Q: The target is an Hpt domain-containing protein from Roseovarius.

Target sequence: MSHDLQTRERQRIDEAIASLRIKFVDTLEERILDIEALLQYCRTAENRSRAFQEIARKAHNLAGVAPSLGFDAIGDAAREAETIAGDASADPATVIQKVETLLDEMEVVLDQDAV

Starting minibinder sequence: MSEDFEDFSEEEKELFEKYARKIREMFPDPEKQEIVLELLKLIVEILGPNEEDLEEFLEEIESIA

This is the structural model for those sequences.
């Protein structure tokens, strides 16, 4: 197998990874809106537990995906948000603060790729 | 099957396995196969169980085979 073929194969893999990174960034606006909508439900005690559970699930996905694509700040904030939103004994105000930090990190990435 | 399906829904598991079989056939080289299977896992995690996105992914990577 020649060096040219191996180099071309590596370049195509790198292109696929870059494409996945772009696709992830394209999902960020929708993910932000979904989490913001869930935060509105956290305003009342009636819906708070369900909203926190769903936020934890969404944060879990981000924590798994974002570091793999080089978005460590999102990954770190997502892991913290997941942990606290999944903790039934946590102060709701603290949970909301950690979720807002996650949203801020996602906004940073979205703004960097904006034209 | 011993592949990690951490937090995949049943629909995501089914689609992952469908496309994983295609990838194993397309990429018999173990090094390439491992890389492409990790990319498949990521695209399912990013976009969810969307067959159109997975077909697009296969088309993009077919030239690597």

A: All structures and binding outcomes here are model predictions, not measurements.

Q: The first mutant carries p.Glu56Asp. Binder Glu56, in helix 3, forms a salt bridge with target Lys23. Is this a gain, a loss or neutral for binding?

A: Neutral, by prediction, so the starting design stays. The shorter Asp56 makes no steady target contact, which suggests this bridge is dispensable.

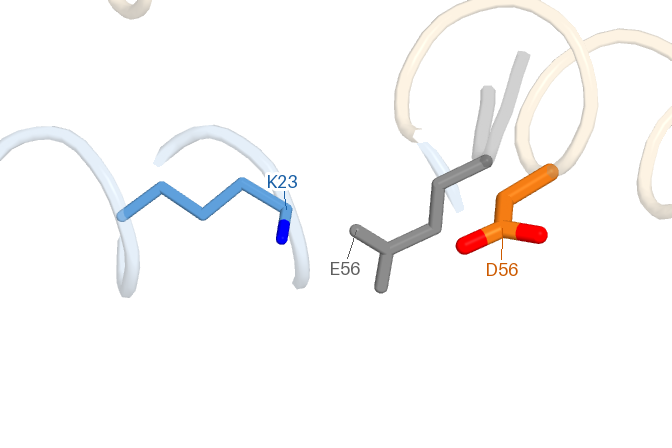
The site of p.Glu56Asp with target Lys23, showing the old side chain in gray, the new one in orange and the target residue in blue. In every panel, a dashed line is a polar contact in that particular model; the discussion ignores those that don't recur across predictions.

Q: Binder Leu47, in helix 2, packs against target Lys23. Does p.Leu47Val make a weaker or stronger partner?

A: Much stronger, the model suggests, and this becomes the best design so far. Val47 still touches Lys23, while binder Asp53, Phe57 and Glu60 gain, respectively, a salt bridge to target Lys23, packing against Leu20 and a hydrogen bond to Ser19. The smaller hydrophobic side chain may let helix 3 settle against the target.

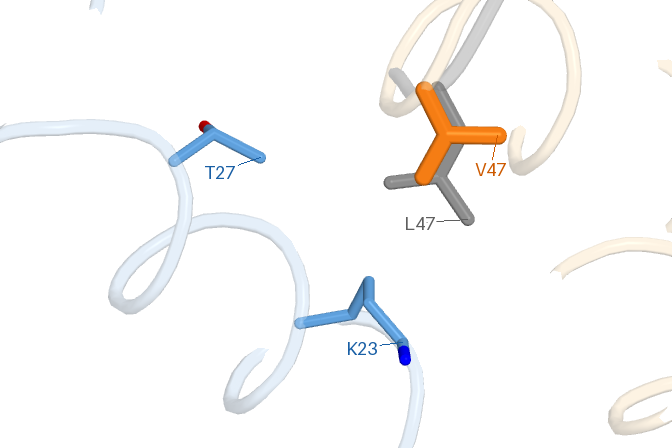
The site of p.Leu47Val with target Lys23 and Thr27.

Q: Binder Leu39, in helix 2, rests on target Leu20. Does the p.Leu39Ile mutant hold on more tightly?

A: Seemingly not; its predicted grip loosens sharply, and Leu39 stays. The model cannot place this binder with confidence. Isoleucine is equally large but branches nearer the backbone, so shape probably matters here.

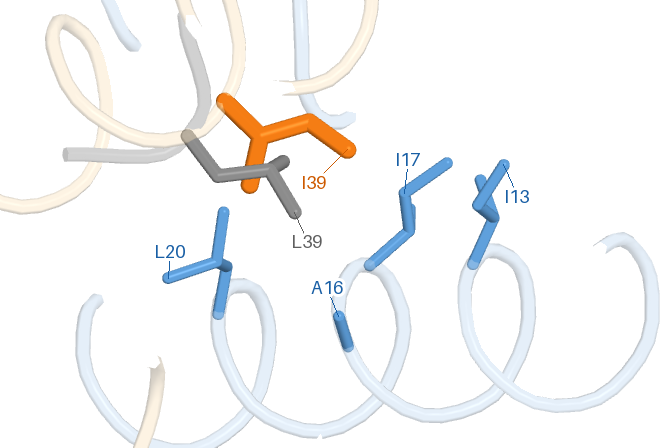
The site of p.Leu39Ile with target Ile13, Ala16, Ile17 and Leu20.

Q: Binder Val47 lies against target Lys23. Is the p.Val47Glu mutant predicted to be the better binder?

A: No, predicted far worse, so Val47 stays. No reliable bound arrangement emerges. Although glutamate could pair with lysine, this spot seems to suit a small nonpolar group.

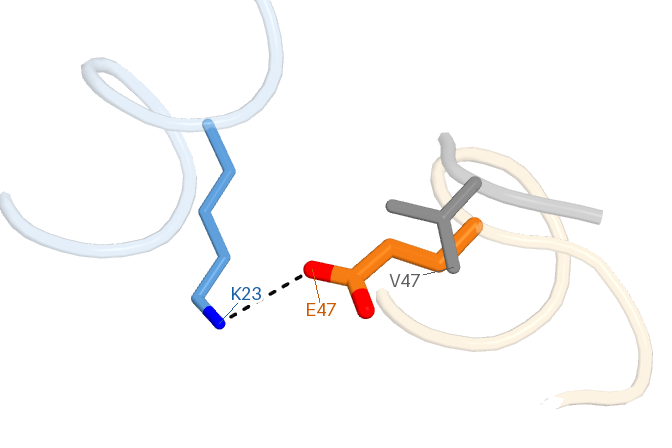
The site of p.Val47Glu with target Lys23.

Q: Next come p.Glu45Leu, p.Phe57Tyr and p.Glu60Gln together. Binder Glu45, in helix 2, touches target Val65 and hydrogen-bonds through its backbone to Asn61. In helix 3, Phe57 touches target Leu20, and Glu60 hydrogen-bonds to Ser19. What is the expected outcome?

A: Probably unchanged binding, and none is kept. Leu45 adds packing against target Asn61 and a backbone bond to Arg31, Tyr57 also reaches Ser19 and Lys23, and Gln60 trades its bond for contact with Ala16. Binder Leu42 gains target Val65, but it and Leu39 lose Leu20, and Ile46 loses its backbone bond to Arg31. The gains and losses may cancel.

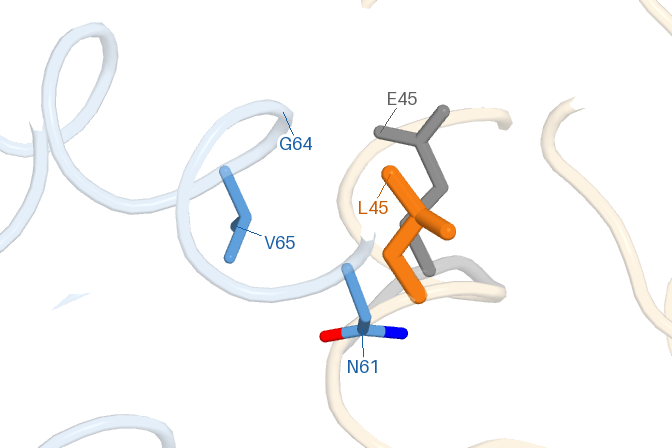
The site of p.Glu45Leu with target Asn61, Gly64 and Val65.

Q: Binder Glu34, in helix 2, has no steady target contact. Is p.Glu34Gln likely to make the binder stickier?

A: No, predicted binding is about the same, and Glu34 stays. Gln34 also stays clear of the target, so the charge probably matters little. Elsewhere, binder Leu42 gains target Val65 and binder Phe57 loses target Leu20.

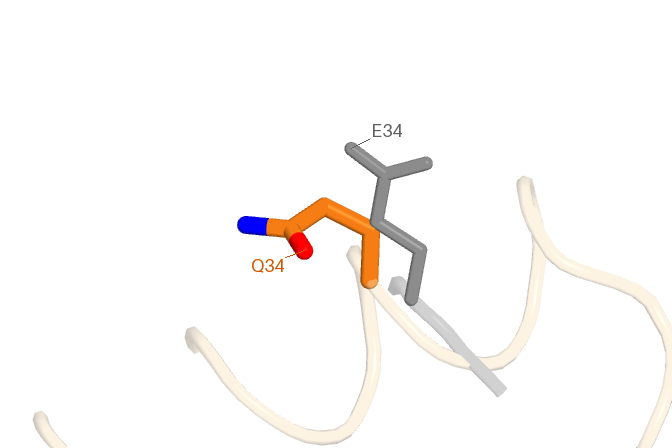
The site of p.Glu34Gln, with no target residue close enough to draw.

Q: Binder Glu45 touches target Val65 and has that backbone bond to Asn61. Is p.Glu45Met a gain, a loss or neutral?

A: A predicted gain, giving a new best design so far. Met45 keeps both contacts and adds target Gly64. Glycine has no side chain, and flexible, nonpolar methionine plausibly covers the exposed patch better than a charged group.

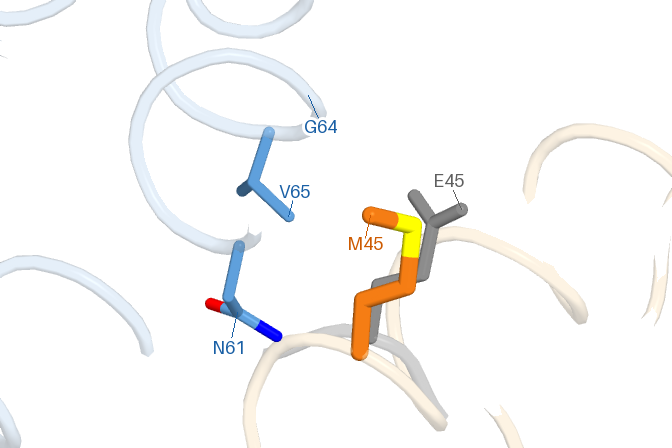
The site of p.Glu45Met with target Asn61, Gly64 and Val65.

Q: The next mutant combines p.Ile46Leu, p.Asp53Asn and p.Ile61Phe. Binder Ile46, in helix 2, contacts target Leu20, Lys23, Phe24 and Val65, with a backbone bond to Arg31. In helix 3, Asp53 forms a salt bridge with target Lys23, and Ile61 grazes Ala16. Weaker or stronger?

A: Much weaker, as modelled, and all three are dropped. Leu46 retains only target Phe24, Asn53 loses the bridge, and Phe61 still just brushes Ala16. Binder Leu39, Ile43 and Ile64 lose target Leu20, Lys23 and Ile13, respectively. The interface seems to loosen broadly, but no single mutation can be blamed.

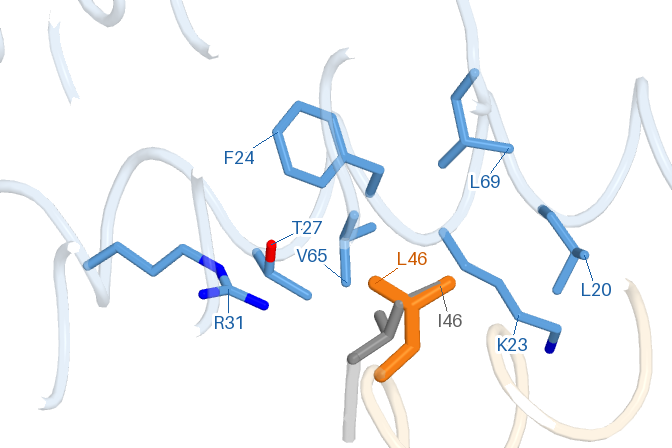
The site of p.Ile46Leu with target Leu20, Lys23, Phe24, Thr27, Arg31, Val65 and Leu69.

Q: Now p.Glu34Gln returns, this time alongside Met45. Binder Glu34 still makes no lasting target contact. Does this mutant hold on more tightly?

A: Seemingly not; its predicted grip stays similar, and Glu34 remains. Gln34 again makes no steady contact, and binder Lys32 loses its packing against target Glu9 at no apparent cost.

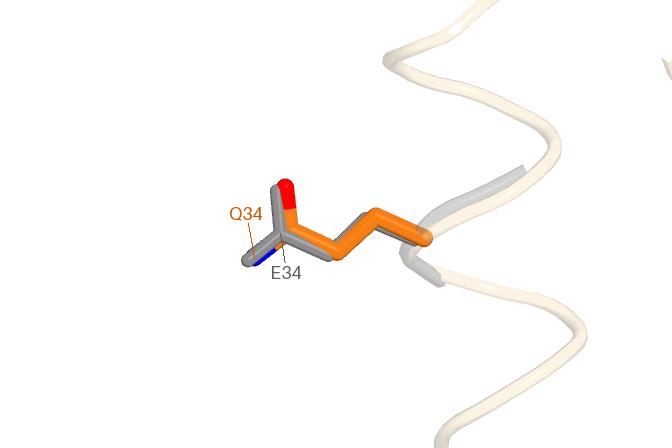
The site of p.Glu34Gln, with no target residue near enough to show.

Q: Binder Ser63, near the end of helix 3, only skims target Arg12. Is the p.Ser63Pro mutant predicted to bind better?

A: No, predicted comparable, so Ser63 stays. Pro63 does pack against Arg12. Proline often disrupts helices, but may be tolerated so near the chain's end.

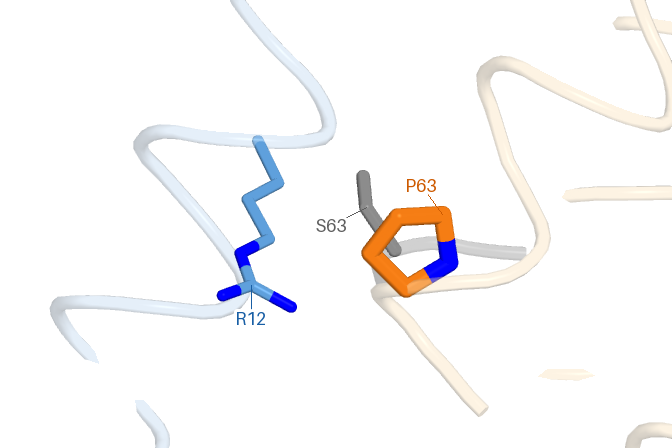
The site of p.Ser63Pro with target Arg12.

Q: Binder Leu39 sits against target Leu20. What is the expected outcome of p.Leu39Phe?

A: Probably greatly diminished binding, so Leu39 stays. Phe39 reaches target Ile13, Ala16 and Ile17 as well as Leu20, but binder Ile64 loses target Ile13. The ring may crowd its neighbours. As with isoleucine, being hydrophobic seems insufficient without leucine's shape.

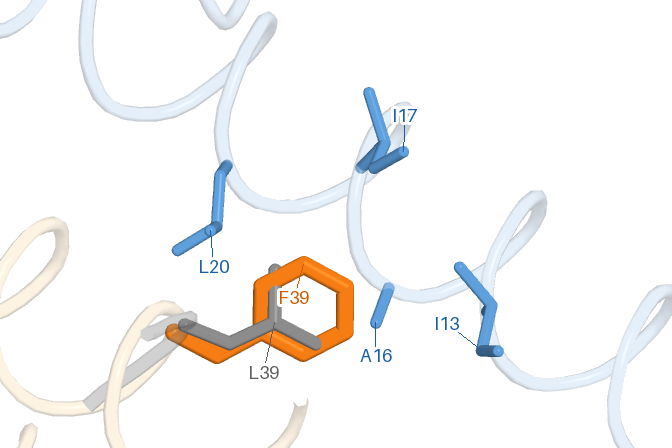
The site of p.Leu39Phe with target Ile13, Ala16, Ile17 and Leu20.

Q: Take p.Leu39Ile, p.Ile46Lys and p.Phe57Ile together. All three original binder residues touch target Leu20, and Ile46 also meets Lys23, Phe24, Val65 and Arg31. Is this mutant likely to be stickier?

A: No, it is predicted to be far less sticky, and nothing is kept. Its position on the target is uncertain. Lysine among hydrophobic and positive residues is plausibly costly, but p.Leu39Ile alone already gives a large predicted loss, so the other effects cannot be separated.

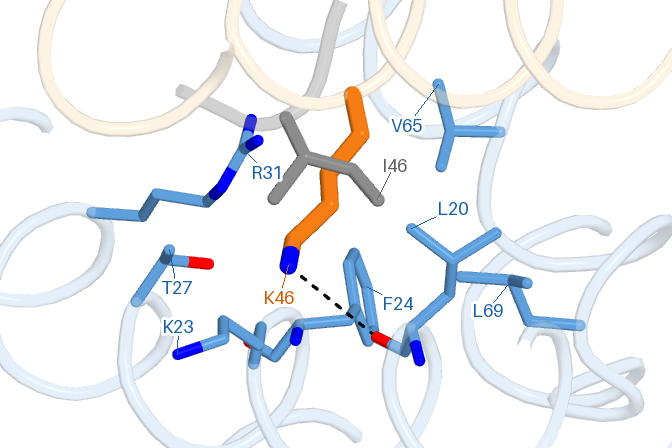
The site of p.Ile46Lys with target Leu20, Lys23, Phe24, Thr27, Arg31, Val65 and Leu69.

Q: Binder Leu42, in helix 2, packs against target Leu20, Val65 and Ser68. Is p.Leu42Val a gain, a loss or neutral?

A: A predicted loss, so Leu42 stays. Val42 keeps target Leu20 and picks up Leu69, but gives up Val65 and Ser68, while binder Ile43 loses target Lys23. Valine is probably too short to span this patch.

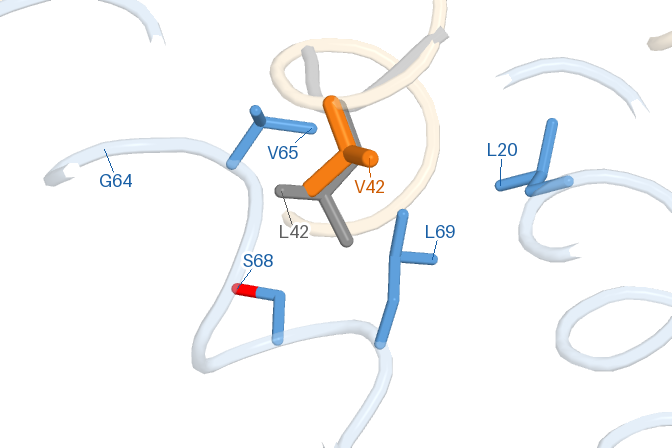
The site of p.Leu42Val with target Leu20, Gly64, Val65, Ser68 and Leu69.

Q: Next are p.Met1Ser, p.Glu6Asp and p.Ile61Val together. Binder Met1 and Glu6, in the opening loop, have no steady target contacts, and Ile61 grazes target Ala16. Is the mutant a weaker or stronger partner?

A: Stronger, the prediction indicates, and all three enter the best design so far. Ser1 and Asp6 make no steady contact either, and Val61 still only grazes Ala16. The contacts do not explain the gain, and no one mutation can be credited.

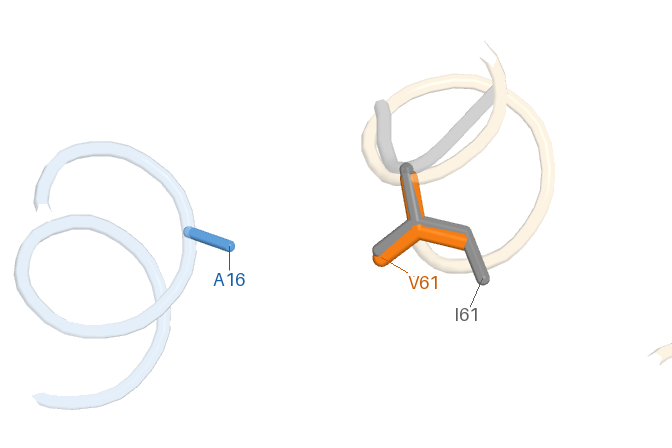
The site of p.Ile61Val with target Ala16.

Q: Binder Ile64, at the end of helix 3, packs against target Arg12 and Ile13. Does the p.Ile64Val mutant hold on more tightly?

A: Seemingly not; its modelled grip loosens greatly, and Ile64 stays. Val64 still touches Arg12 and adds a backbone bond to it, but misses Ile13. Binder Glu60 also loses its bond to target Ser19. Isoleucine's extra carbon may be needed to anchor this end of the helix.

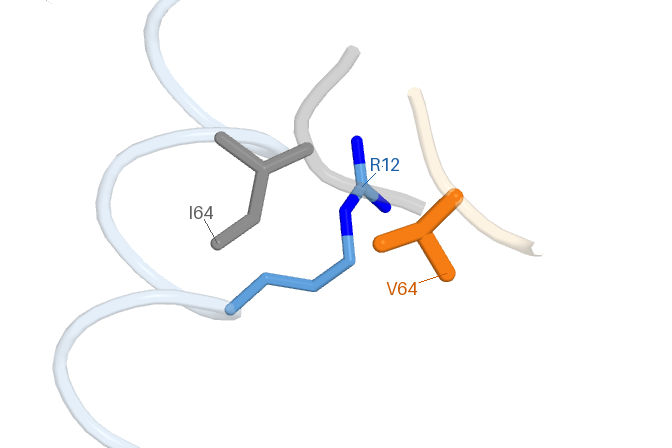
The site of p.Ile64Val with target Arg12, with the old binder overlaid on the new pose.

Q: Binder Ile46 now nestles among target Leu20, Lys23, Phe24, Val65 and Leu69, with its backbone bond to Arg31. Is the p.Ile46Trp mutant predicted to be better?

A: No, predicted far worse, so Ile46 stays. Trp46 keeps target Phe24, Val65 and the backbone bond, packs against Thr27, Arg31 and Leu62, and hydrogen-bonds to Thr27, but loses Leu20, Lys23 and Leu69. Binder Leu39 and Asp53 gain packing against target Ile17 and Lys23, respectively, while binder Leu42 loses target Leu20 and Met45 loses its backbone bond to Arg31. The bulky ring probably shifts the helix out of its close fit.

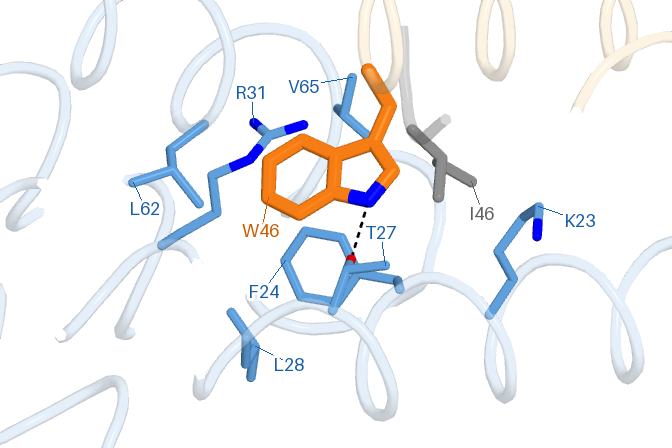
The site of p.Ile46Trp with target Lys23, Phe24, Thr27, Leu28, Arg31, Leu62 and Val65.

Q: Binder Glu56 still forms its salt bridge with target Lys23. What is the expected outcome of p.Glu56Gln?

A: Probably unchanged binding, and Glu56 stays. Uncharged Gln56 only brushes Lys23. As with aspartate, losing this bridge appears to cost little.

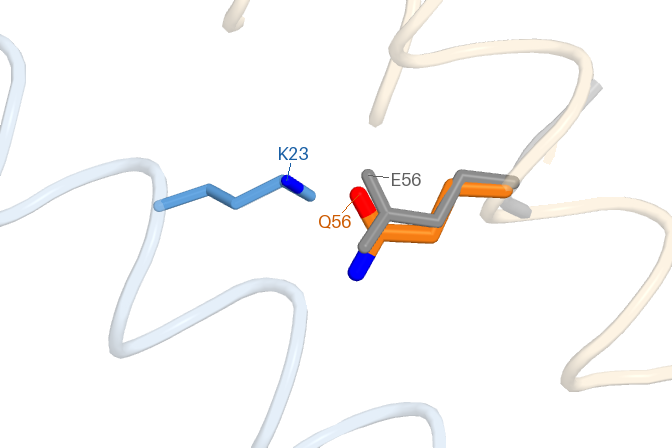
The site of p.Glu56Gln with target Lys23.

Q: Consider p.Leu39Glu, p.Met45Ile and p.Phe57Leu together. Binder Leu39 packs against target Leu20, which Phe57 now only grazes. Binder Met45 covers target Gly64 and Val65, with backbone bonds to Arg31 and Asn61. Is this mutant likely to be stickier?

A: No, far less sticky by prediction, and none is kept. The model finds no dependable placement. A charge against target Leu20 is a plausible cause, though the three mutations cannot be judged separately.

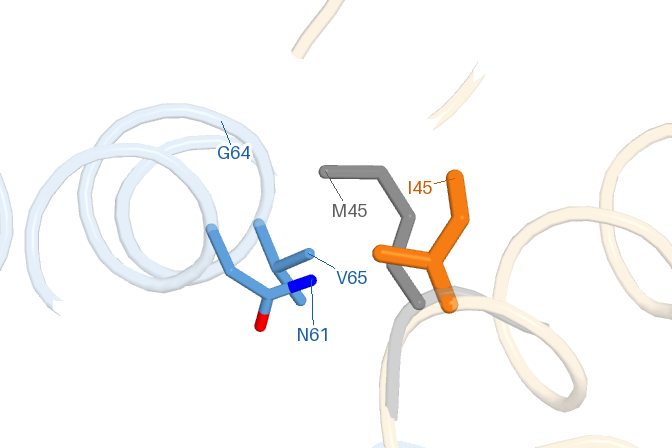
The site of p.Met45Ile with target Asn61, Gly64 and Val65.

Q: Which design comes out best overall?

A: The one carrying p.Met1Ser, p.Glu6Asp, p.Glu45Met, p.Leu47Val and p.Ile61Val. It is predicted to bind far better than the starting design, with a confidently modelled interface.

Final sequence: SSEDFDDFSEEEKELFEKYARKIREMFPDPEKQEIVLELLKLIVMIVGPNEEDLEEFLEEVESIA

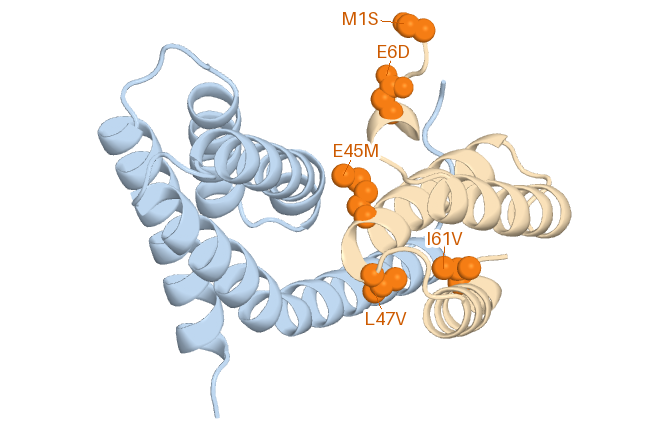
The final complex, with the target in pale blue, the binder in pale orange and side chains that differ from the start as orange spheres.

Q: What does this target want from a binder?

A: The predictions favor closely fitted hydrophobic side chains on binder helix 2. Leu39, Leu42, Ile43 and Ile46 surround target Leu20, with Leu42 and Ile46 also reaching Val65. Methionine at binder position 45 covers target Gly64 and Val65. Position 47 does best with small, nonpolar valine, perhaps indirectly, since it has no steady target contact in the final model. On helix 3, Ile64 supplies the reach to target Ile13.

Binder Asp53 and Glu56 pair with target Lys23, and binder Glu60 bonds to target Ser19, though the Glu56 bridge looks optional. Binder positions 34 and 63 tolerate the changes tried.

The predictions argue against large rings at binder positions 39 and 46, isoleucine at 39, and shortening 42 or 64 to valine. They also disfavor a negative charge at 47 and, less certainly, charges at 39 and 46. Touching more target residues is not enough when the fit around them suffers.